# Shaping a nanobody against alpha-ribazole phosphatase

This site on a clostridial alpha-ribazole phosphatase mixes aromatic rings with lysine, glutamate and glutamine side chains, spread over helices and loops. A binder has to cover the nonpolar surface without stranding the polar groups beside it.

Target sequence: MRLIMIRHGETDWNKKQLFQGHSDIPLNALGREQAVRAAEHLAGEVLDAIYCSDLSRARETASILAQGRSLTPIPDSRLREINFGAWEGMDFTKIYDQYPKEFEAWYKDTGKRAVPGGESLEQVNGRVLSFIREIHAKYQEGTVAAVTHGGVIKGLLMISFGTSALWKQEISPGSLTYFLVEKGDLLPLQVNVLGE

Starting nanobody: QVQLQESGGGLVQAGGSLRLSCAASGNTDRFNGPGWYRQAPGKEREFVAAIIALGGTSYADSVKGRFTISRDNAKNTVYLQMNSLKPEDTAVYYCASIFRDYWGQGTQVTVSS

The two are predicted to dock like this:
């Protein structure tokens, strides 16, 4: 199965450098333009299904991708962004001022350490891999698009590239990341592809 | 261990631009995200910009809209694009890990009026 993961378009909280997580922030105008460019990039792809995170920014991006297709995006909460818990709506400087020890501990071990009141990246990967196994069983040799979030995509890339992927690899709003799913493996093919 | 080497500093007129580079070498798998800090004469080092793992980019208020942090993973290099430079941007600029565990030697930026 080919799996195309799309990061939702920009929101105002992305622009303000605020941690979003499970907070339900809509796309901004640029975010909608980015979704249109992603849709144009995918126009030549035959998709068997479109899935999305159930957060509005991902659902709206998926609706734009589905225009002109005989597909209705299927929401799945396993595709949600990492739950940033107590840090949602905060920027880095406020988080570091208010939670300096917790932020340092989390940043040094992001894979295993949960954000206060939130998730660890291992917990995110657990639910996302559960989703991928389910859709692989359904679409064996097909092509599936899934609209999701930056933390989710980086978490999957960490499996192949190690923890350095969390900060070395850019995943831009509206970008496409291509995976091959076979024999229980998830293989990145292309990362952070931007539409024209 | 990680070694960090800054370059691209120099003298520039107010309103001008500079691009700083930070080349990382050694065991970069332990580099916990790049950041830029600066120290003006007689002042403490202050945060300028960082790439935050799952949090995206962050900038000090004094540089928002003028400075852009970016990276080239193939070169293990982090950049700071500095536009619309002001005399108060005059400082030694340091590349560092976000928690100040690893520091470069610094590069001088001087903005003349």
């Amino acid at each position: 199965m080919r799996l195309i993961m799309i990061r939702h378009g920009e929101t105002d909280w992305n622009k303000k450098q605020l941690f979003q997580g499970h907070s339900d922030i809509p796309l901004n105008a640029l975010g909608r333009e980015q979704a249109v460019r992603a849709a144009e990039h995918l126009a030549g792809e035959v998709l068997d299904a479109i899935y999305c995170s159930d957060l509005s920014r991902a659902r709206e991006t998926a609706s734009i991708l589905a225009q002109g297709r005989s597909l209705t995006p299927i929401p799945d909460s396993r595709l949600r962004e990492i739950n940033f818990g107590a840090w949602e709506g905060m920027d880095f400087t406020k988080i570091y001022d208010q939670y300096p020890k917790e932020f340092e501990a989390w940043y040094k071990d992001t894979g295993k350490r949960a954000v206060p009141g939130g998730e660890s990246l291992e917990q995110v990967n657990g639910r996302v891999l559960s989703f991928i196994r389910e859709i692989h069983a359904k679409y064996q040799e097909g092509t599936v698009a899934a609209v999701t979030h930056g933390g989710v995509i980086k978490g999957l890339l960490m499996i192949s590239f190690g923890t350095s992927a969390l900060w070395k690899q850019e995943i831009s709003p509206g970008s496409l990341t291509y995976f091959l799913v076979e024999k229980g493996d998830l293989l990145p093919l292309q990362v952070n592809v931007l539409g024209e | 261990q990680v070694q960090l080497q800054e370059s691209g500093g120099g003298l520039v007129q107010a309103g001008g631009s500079l691009r700083l580079s930070c080349a990382a070498s050694g065991n970069t798998d332990r580099f916990n995200g790049p950041g830029w800090y600066r120290q003006a004469p007689g002042k403490e080092r202050e945060f300028v910009a960082a790439i935050i793992a799952l949090g995206g980019t962050s900038y000090a208020d004094s540089v928002k809209g003028r400075f852009t942090i970016s990276r080239d993973n193939a070169k293990n290099t982090v950049y700071l694009q500095m536009n619309s430079l002001k005399p108060e941007d005059t400082a030694v600029y340091y590349c560092a890990s976000i928690f100040r565990d690893y520091w470069g030697q610094g590069t001088q930026v001087t903005v003349s009026s």

Every structure here is predicted, and every outcome comes from comparing modelled interfaces, with nothing measured. Numbering runs sequentially along each chain rather than following an antibody scheme. Each variant is built on the baseline, the best design so far, and all mutations are in the binder.

At the start, the binder's CDR3 lies against the target helix carrying Tyr107, while CDR2 reaches from target Gln17 to Leu166. Framework residues touch target Phe92, Thr93, Trp167 and Lys168.

## 1. I52W/F99L

With I52W/F99L, predicted affinity decreases relative to the baseline. Beforehand, Ile52 in CDR2 rests on target Phe92, and Phe99 in CDR3 spans target Tyr96, Phe103, Glu104, Tyr107 and Lys108. The variant has no reliable pose. Tryptophan may be too bulky, but the two mutations cannot be separated here.

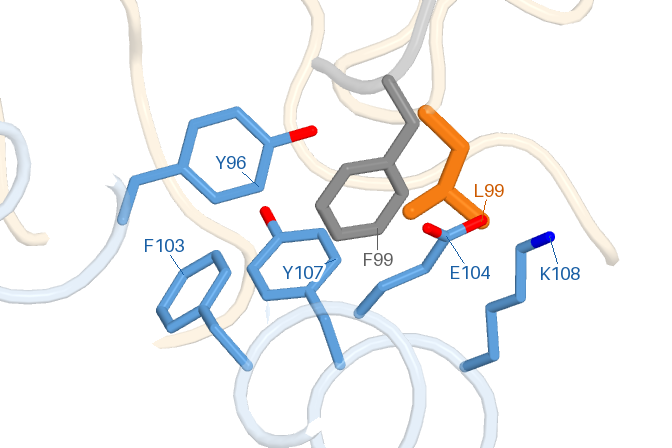
F99L overlaid on the earlier pose near Tyr96, Phe103 and Tyr107, with the old side chain gray, the new one orange and target residues blue. Throughout, dashed lines are the polar contacts of just the one model drawn; the text goes by what most predictions agree on, which may be fewer bonds.

## 2. F31V/S58F

F31V/S58F is a predicted loss for binding. In the baseline, Phe31 in CDR1 only grazes target Trp167, and Ser58 in CDR2 sits against target Phe92. A ring replacing the small serine could crowd that spot, though the model places this variant too uncertainly to tell.

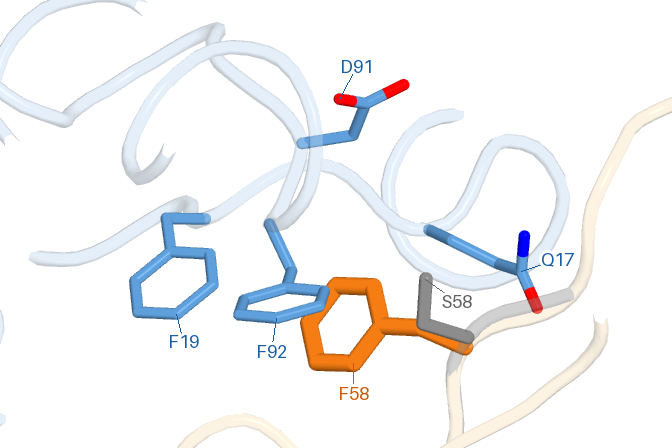
S58F with target Gln17, Phe19, Asp91 and Phe92.

## 3. I98E/F99K

The I98E/F99K variant is predicted to bind far worse than the baseline. Binder Ile98 had covered target Phe92 and Tyr107, next to the ring of binder Phe99. No dependable pose emerges. Burying two charges against this largely aromatic patch would plausibly cost more in lost hydration than it returns.

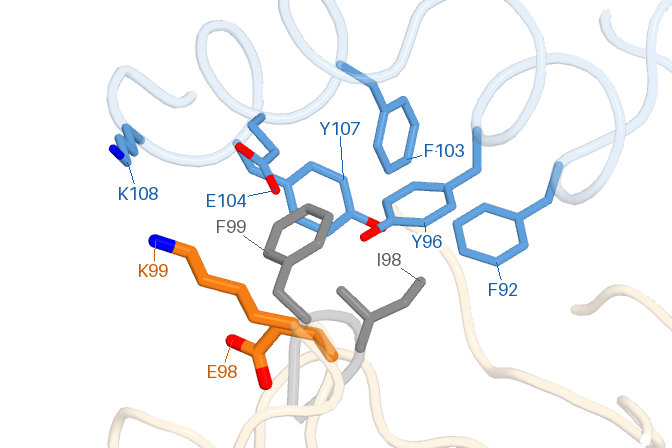
I98E/F99K with target Phe92, Tyr96, Phe103, Glu104, Tyr107 and Lys108.

## 4. N32T/G55L

Our model suggests that N32T/G55L enhances recognition of the target. In CDR1, Asn32 leaned on target Tyr107; Thr32 hydrogen-bonds to it through its backbone and touches target Trp167. In CDR2, Gly55 hardly reached target Phe19, whereas Leu55 covers Gln17, Leu18 and Phe19. Either addition could outweigh the lost contact between binder Ser58 and target Phe92. This becomes the baseline.

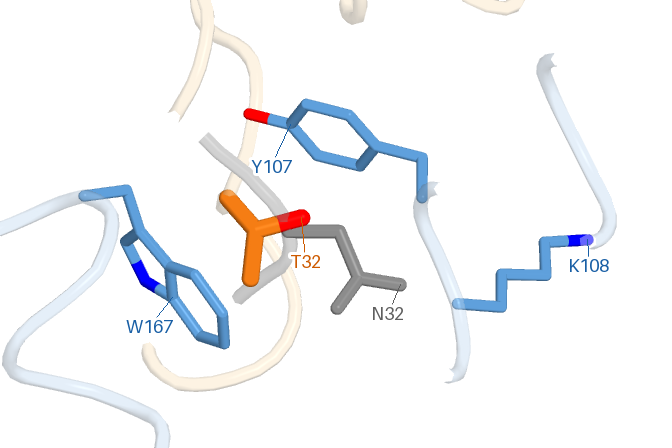
N32T with target Tyr107, Lys108 and Trp167.

## 5. G33P/L55R

The G33P/L55R variant is predicted to bind less avidly than the baseline. Pro33 in CDR1 presses on target Tyr107, which glycine only skimmed. Arg55 gives up leucine's contact with target Leu18 but hydrogen-bonds to the backbone of target Asn14 and Gln17. Meanwhile binder Ile98 leaves target Phe103 and Tyr107, a loss that the new bonds may not repay.

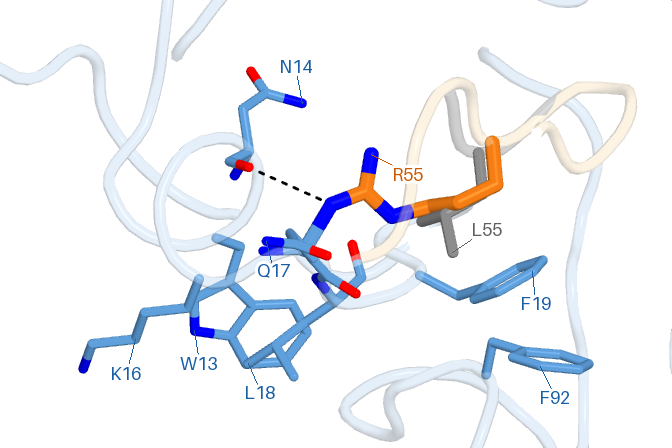
L55R with target Asn14, Gln17, Leu18 and Phe19.

## 6. I51V/I98T

Per the model, I51V/I98T probably lowers affinity. Val51 in CDR2 meets target Trp167, where Ile51 had only brushed Tyr107. Thr98 keeps target Phe92 but loses Phe103 and Tyr107, and binder Ala53 slips off target Leu166. A smaller, more polar residue at 98 seems a poor match for those rings, although Val51 may contribute.

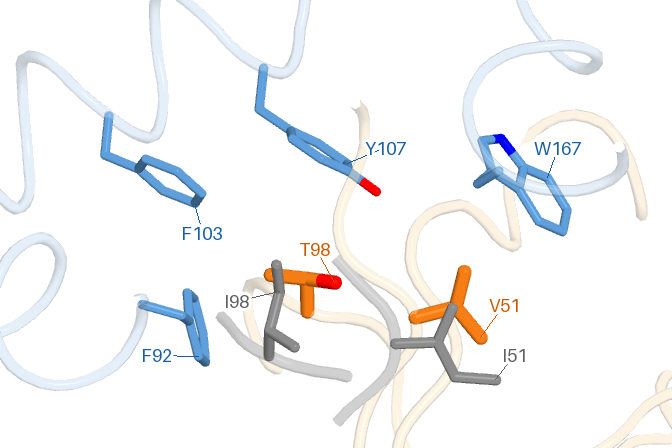
I51V/I98T with target Phe92, Phe103, Tyr107 and Trp167.

## 7. F99L

With F99L alone, predicted affinity increases. Binder Phe99 touched target Tyr96, Phe103, Glu104 and Tyr107; Leu99 keeps the last two and adds Lys108. Binder Ile98 also loses target Phe103, and binder Arg71 stops leaning on target Trp167, so the contacts do not readily explain the gain. Leucine may simply fit the helix more comfortably. It is carried forward, and the result casts suspicion on I52W in variant 1.

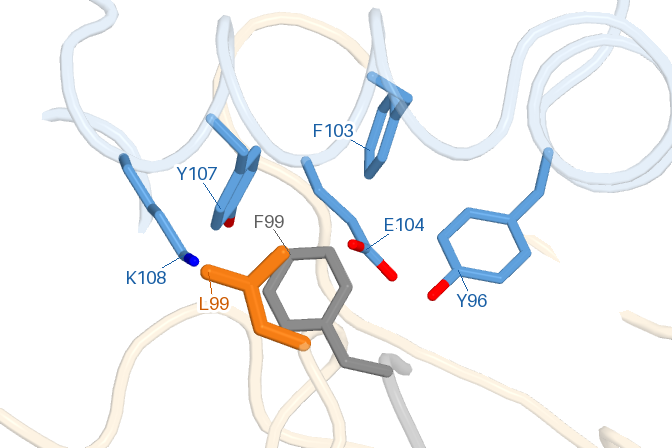
F99L with target Tyr96, Phe103, Glu104, Tyr107 and Lys108.

## 8. L55Q/Y59M

L55Q/Y59M is a predicted gain for binding. Gln55 retains leucine's contact with target Phe19 and adds hydrogen bonds to the backbone of target Gln17 and Leu18, which suits an amide beside a loop. Met59, also in CDR2, keeps tyrosine's backbone bond to target Gln17 and now lies against it.

Binder Thr57 bonds to target Gln17 too, and binder Ile98 regains target Phe103. Binder Leu54 leaves target Phe84 but pairs its backbone with that of target Leu166. Both mutations enter the baseline, with their shares of the gain unknown.

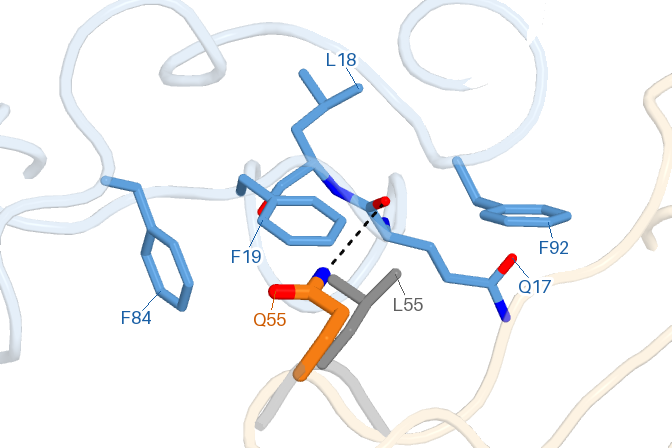
L55Q with target Gln17, Leu18 and Phe19.

## 9. R30L/T32N/I98V

The R30L/T32N/I98V variant is judged a better binder by the model. Position 30 in CDR1 makes no lasting contact either way. The restored Asn32 leaves target Trp167 to lie against Tyr107, hydrogen-bonding to it through both backbone and side chain. Val98 still reaches target Phe92, Phe103 and Tyr107.

Binder Phe31 gains a backbone bond to target Trp167, and binder Ile51 and Leu54 pick up target Trp167 and Gly151, respectively. Binder Asp29 loses its salt bridge to target Lys168, and binder Gln55 and Thr57 lose their bonds to target Gln17. Better seating of CDR1 may explain the result. All three mutations are kept.

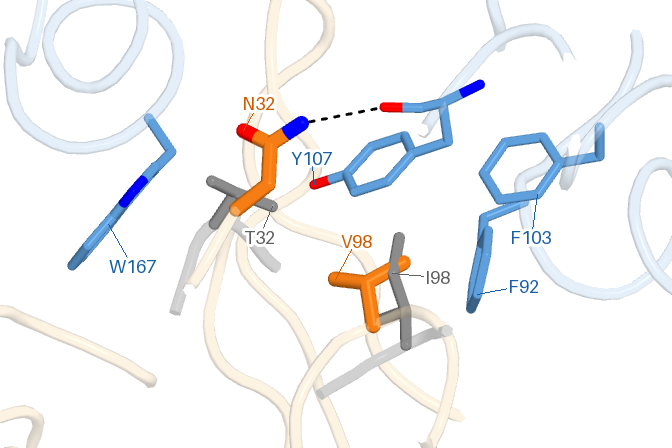
T32N/I98V with target Phe92, Phe103, Tyr107 and Trp167.

## 10. G33P/L99I

Our model suggests that G33P/L99I hinders recognition. Pro33 again fills in against target Tyr107, and Ile99 adds target Tyr96 to leucine's contacts. However, binder Phe31 and Asn32 lose their backbone bonds to target Trp167 and Tyr107, and binder Pro34 leaves Trp167. Other CDR1 contacts form, including the salt bridge to target Lys168, but apparently do not compensate.

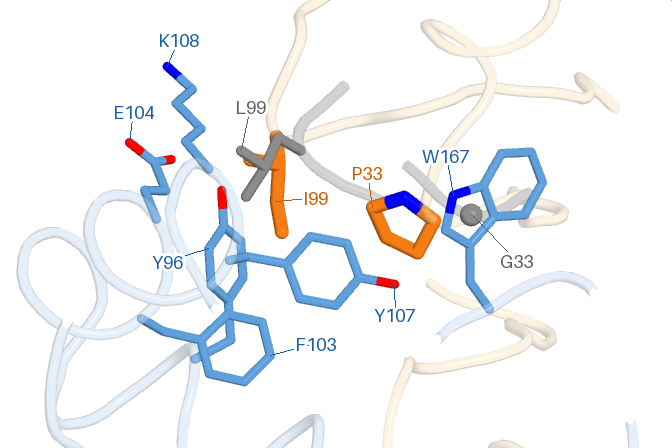
G33P/L99I with target Tyr96, Phe103, Tyr107 and Trp167.

## 11. M59Y/V98G

The M59Y/V98G variant is expected to bind much less avidly than the baseline. Tyr59 keeps the backbone bond to target Gln17 without methionine's packing. Gly98 abandons target Phe92 and Phe103 and scarcely reaches Tyr107, while binder Phe31 loses its bond to target Trp167. Removing valine probably leaves a gap among the rings, though that mutation is not isolated.

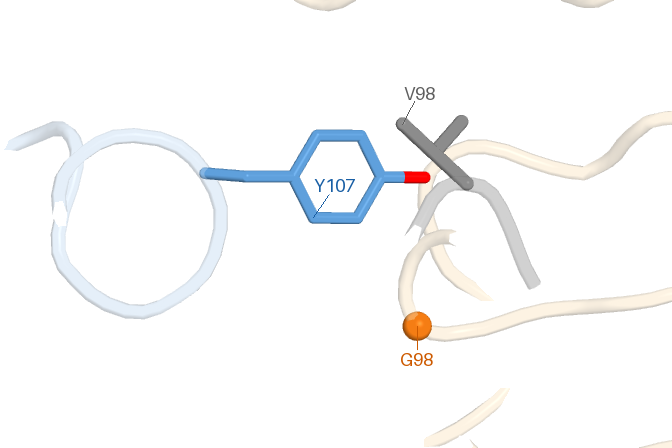
V98G near target Tyr107, with the old binder laid onto the new pose.

## 12. M59Y/L99F

Per the model, M59Y/L99F probably lowers affinity sharply. This time Tyr59 preserves both of methionine's interactions with target Gln17, and Phe99 drops only target Phe103. These local changes look too small for the outcome. Farther away, binder Phe31 and Asn32 lose their backbone bonds to the target, and binder Ile51 leaves target Trp167.

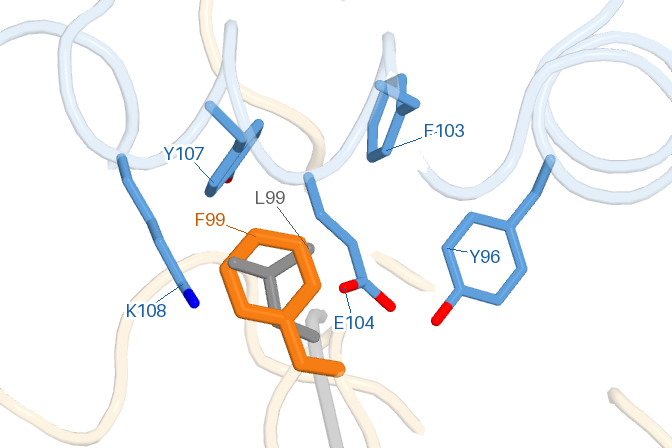
L99F with target Tyr96, Phe103, Glu104, Tyr107 and Lys108.

## 13. L99F

With L99F alone, predicted affinity falls far below the baseline. The ring trades target Lys108 for Tyr96. The same CDR1 backbone bonds disappear, and binder Leu54 loses target Gly151, suggesting that the larger residue shifts how the binder sits. This agrees with variant 7 and could account for variant 12 without any penalty from Tyr59.

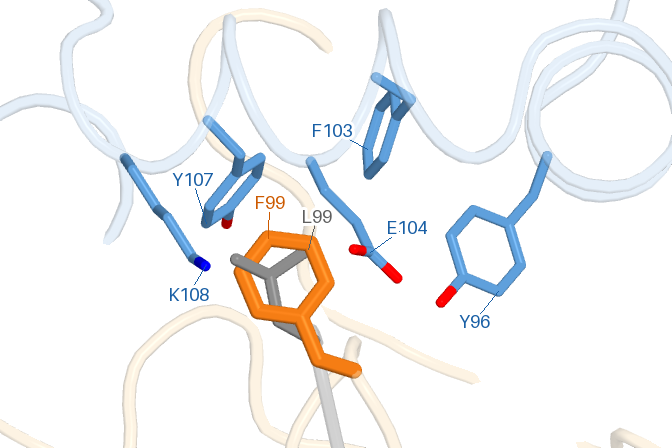
L99F beside target Tyr96, Phe103, Tyr107 and Lys108.

## 14. T28R/A53G/V98R

T28R/A53G/V98R is a large predicted loss for binding. Thr28 in CDR1 had no persistent contact, Ala53 in CDR2 nestled against target Tyr107 and Leu166, and Val98 sat among the target's rings. The model cannot settle on a pose. A long, charged arginine at 98 is a reasonable suspect, as is the missing methyl at 53.

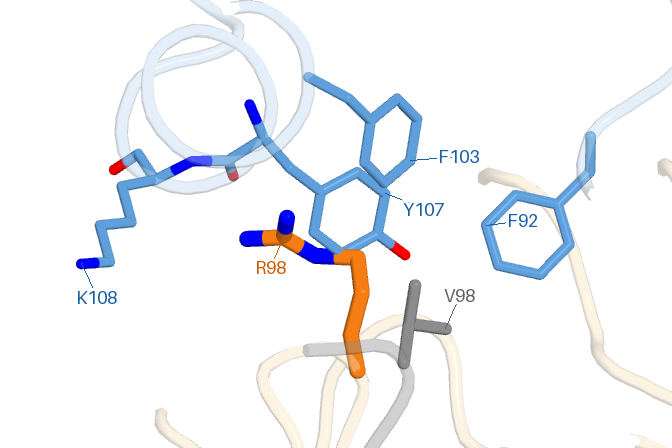
V98R overlaid on the earlier pose with target Phe92, Phe103, Tyr107 and Lys108.

## 15. G33A/L99F

The G33A/L99F variant is predicted to bind worse than the baseline. Ala33 makes firmer contact than glycine with target Tyr107, and Phe99 again swaps target Lys108 for Tyr96. Target Trp167 loses binder Phe31's bond and the packing of binder Pro34 and Ile51, but gains binder Asn32 and Ala53. The drop is milder than with L99F alone, so alanine may offset some of the cost.

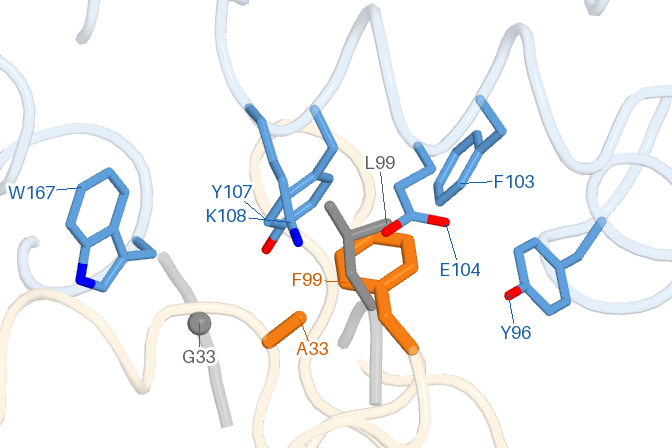
G33A/L99F with target Tyr96, Phe103, Tyr107 and Trp167.

## 16. F31S/T57P/R100F

Our model suggests that F31S/T57P/R100F weakens recognition. Ser31 retains neither phenylalanine's packing nor its backbone bond at target Trp167, and framework Arg71 loses its bond there too. Position 57 stays marginal to target Gln17, while Phe100 in CDR3 mostly relinquishes arginine's contact with target Tyr96. Uncovering Trp167 is a plausible cause, though not an isolated one.

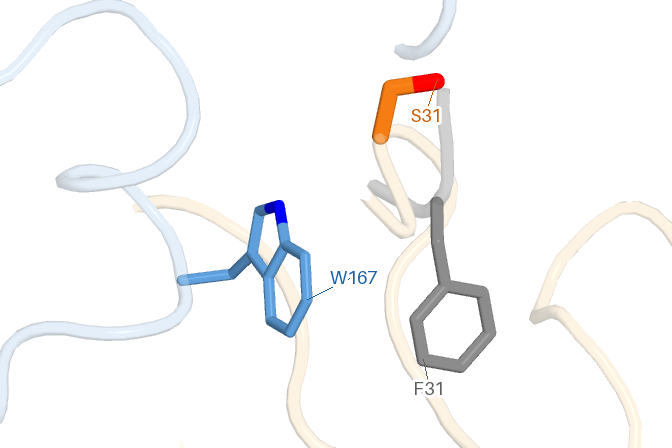
F31S with target Trp167.

## 17. P34M/L54W

The P34M/L54W variant is predicted to bind far less avidly than the baseline. Met34 in CDR1 largely loses proline's contact with target Trp167. Trp54 keeps leucine's contacts with target Trp106, Leu121, Gly151 and Leu166 and adds Thr110, but forfeits the backbone pairing with Leu166. Binder Gln55 also loses its bond to target Leu18. The indole may displace CDR2, or CDR1 may miss proline's rigidity.

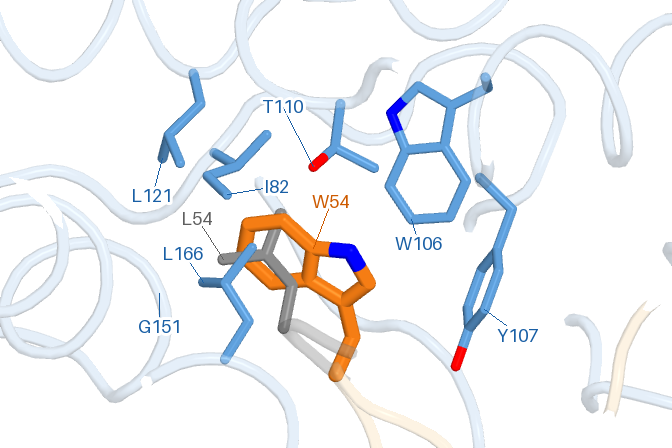
L54W with target Trp106, Thr110, Leu121, Gly151 and Leu166.

## The resulting design and what the target wants

The best design is variant 9, which carries R30L/G55Q/Y59M/I98V/F99L relative to the start. Its interface is confidently modelled, and its predicted binding is far better than that of the starting nanobody.

Final nanobody: QVQLQESGGGLVQAGGSLRLSCAASGNTDLFNGPGWYRQAPGKEREFVAAIIALQGTSMADSVKGRFTISRDNAKNTVYLQMNSLKPEDTAVYYCASVLRDYWGQGTQVTVSS

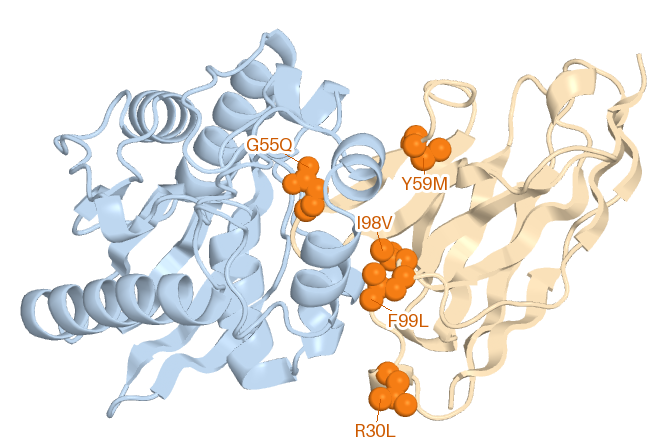
The final complex, with the target pale blue, the binder pale orange and side chains that differ from the start as orange spheres.

The predictions favor compact nonpolar residues against the target's Phe92, Phe103 and Tyr107: valine or isoleucine at binder position 98, and leucine at 99. Leucine over phenylalanine at 99 is the firmest preference, having been tested alone in both directions.

The other preferences are inferred from combined mutations. In CDR1, the predictions favor Phe31 and Pro34 against target Trp167, with Asn32 bonding to target Tyr107. In CDR2, they favor Ala53 beside target Tyr107, Leu54 in the nonpolar pocket by target Trp106 and Leu166, and Gln55 and Met59 along the target's Gln17 loop. Framework Phe47 covers target Phe92 and Thr93, while Arg71 and Asn73 bond to the backbone of target Trp167 and Lys168.

The predictions argue against charged residues, threonine or glycine at binder position 98, and more tentatively against large rings at 52, 54 and 58 or proline at 33. They favor a close fit that preserves the backbone hydrogen bonds of CDR1 and CDR2 over a larger side chain that merely reaches more of the target.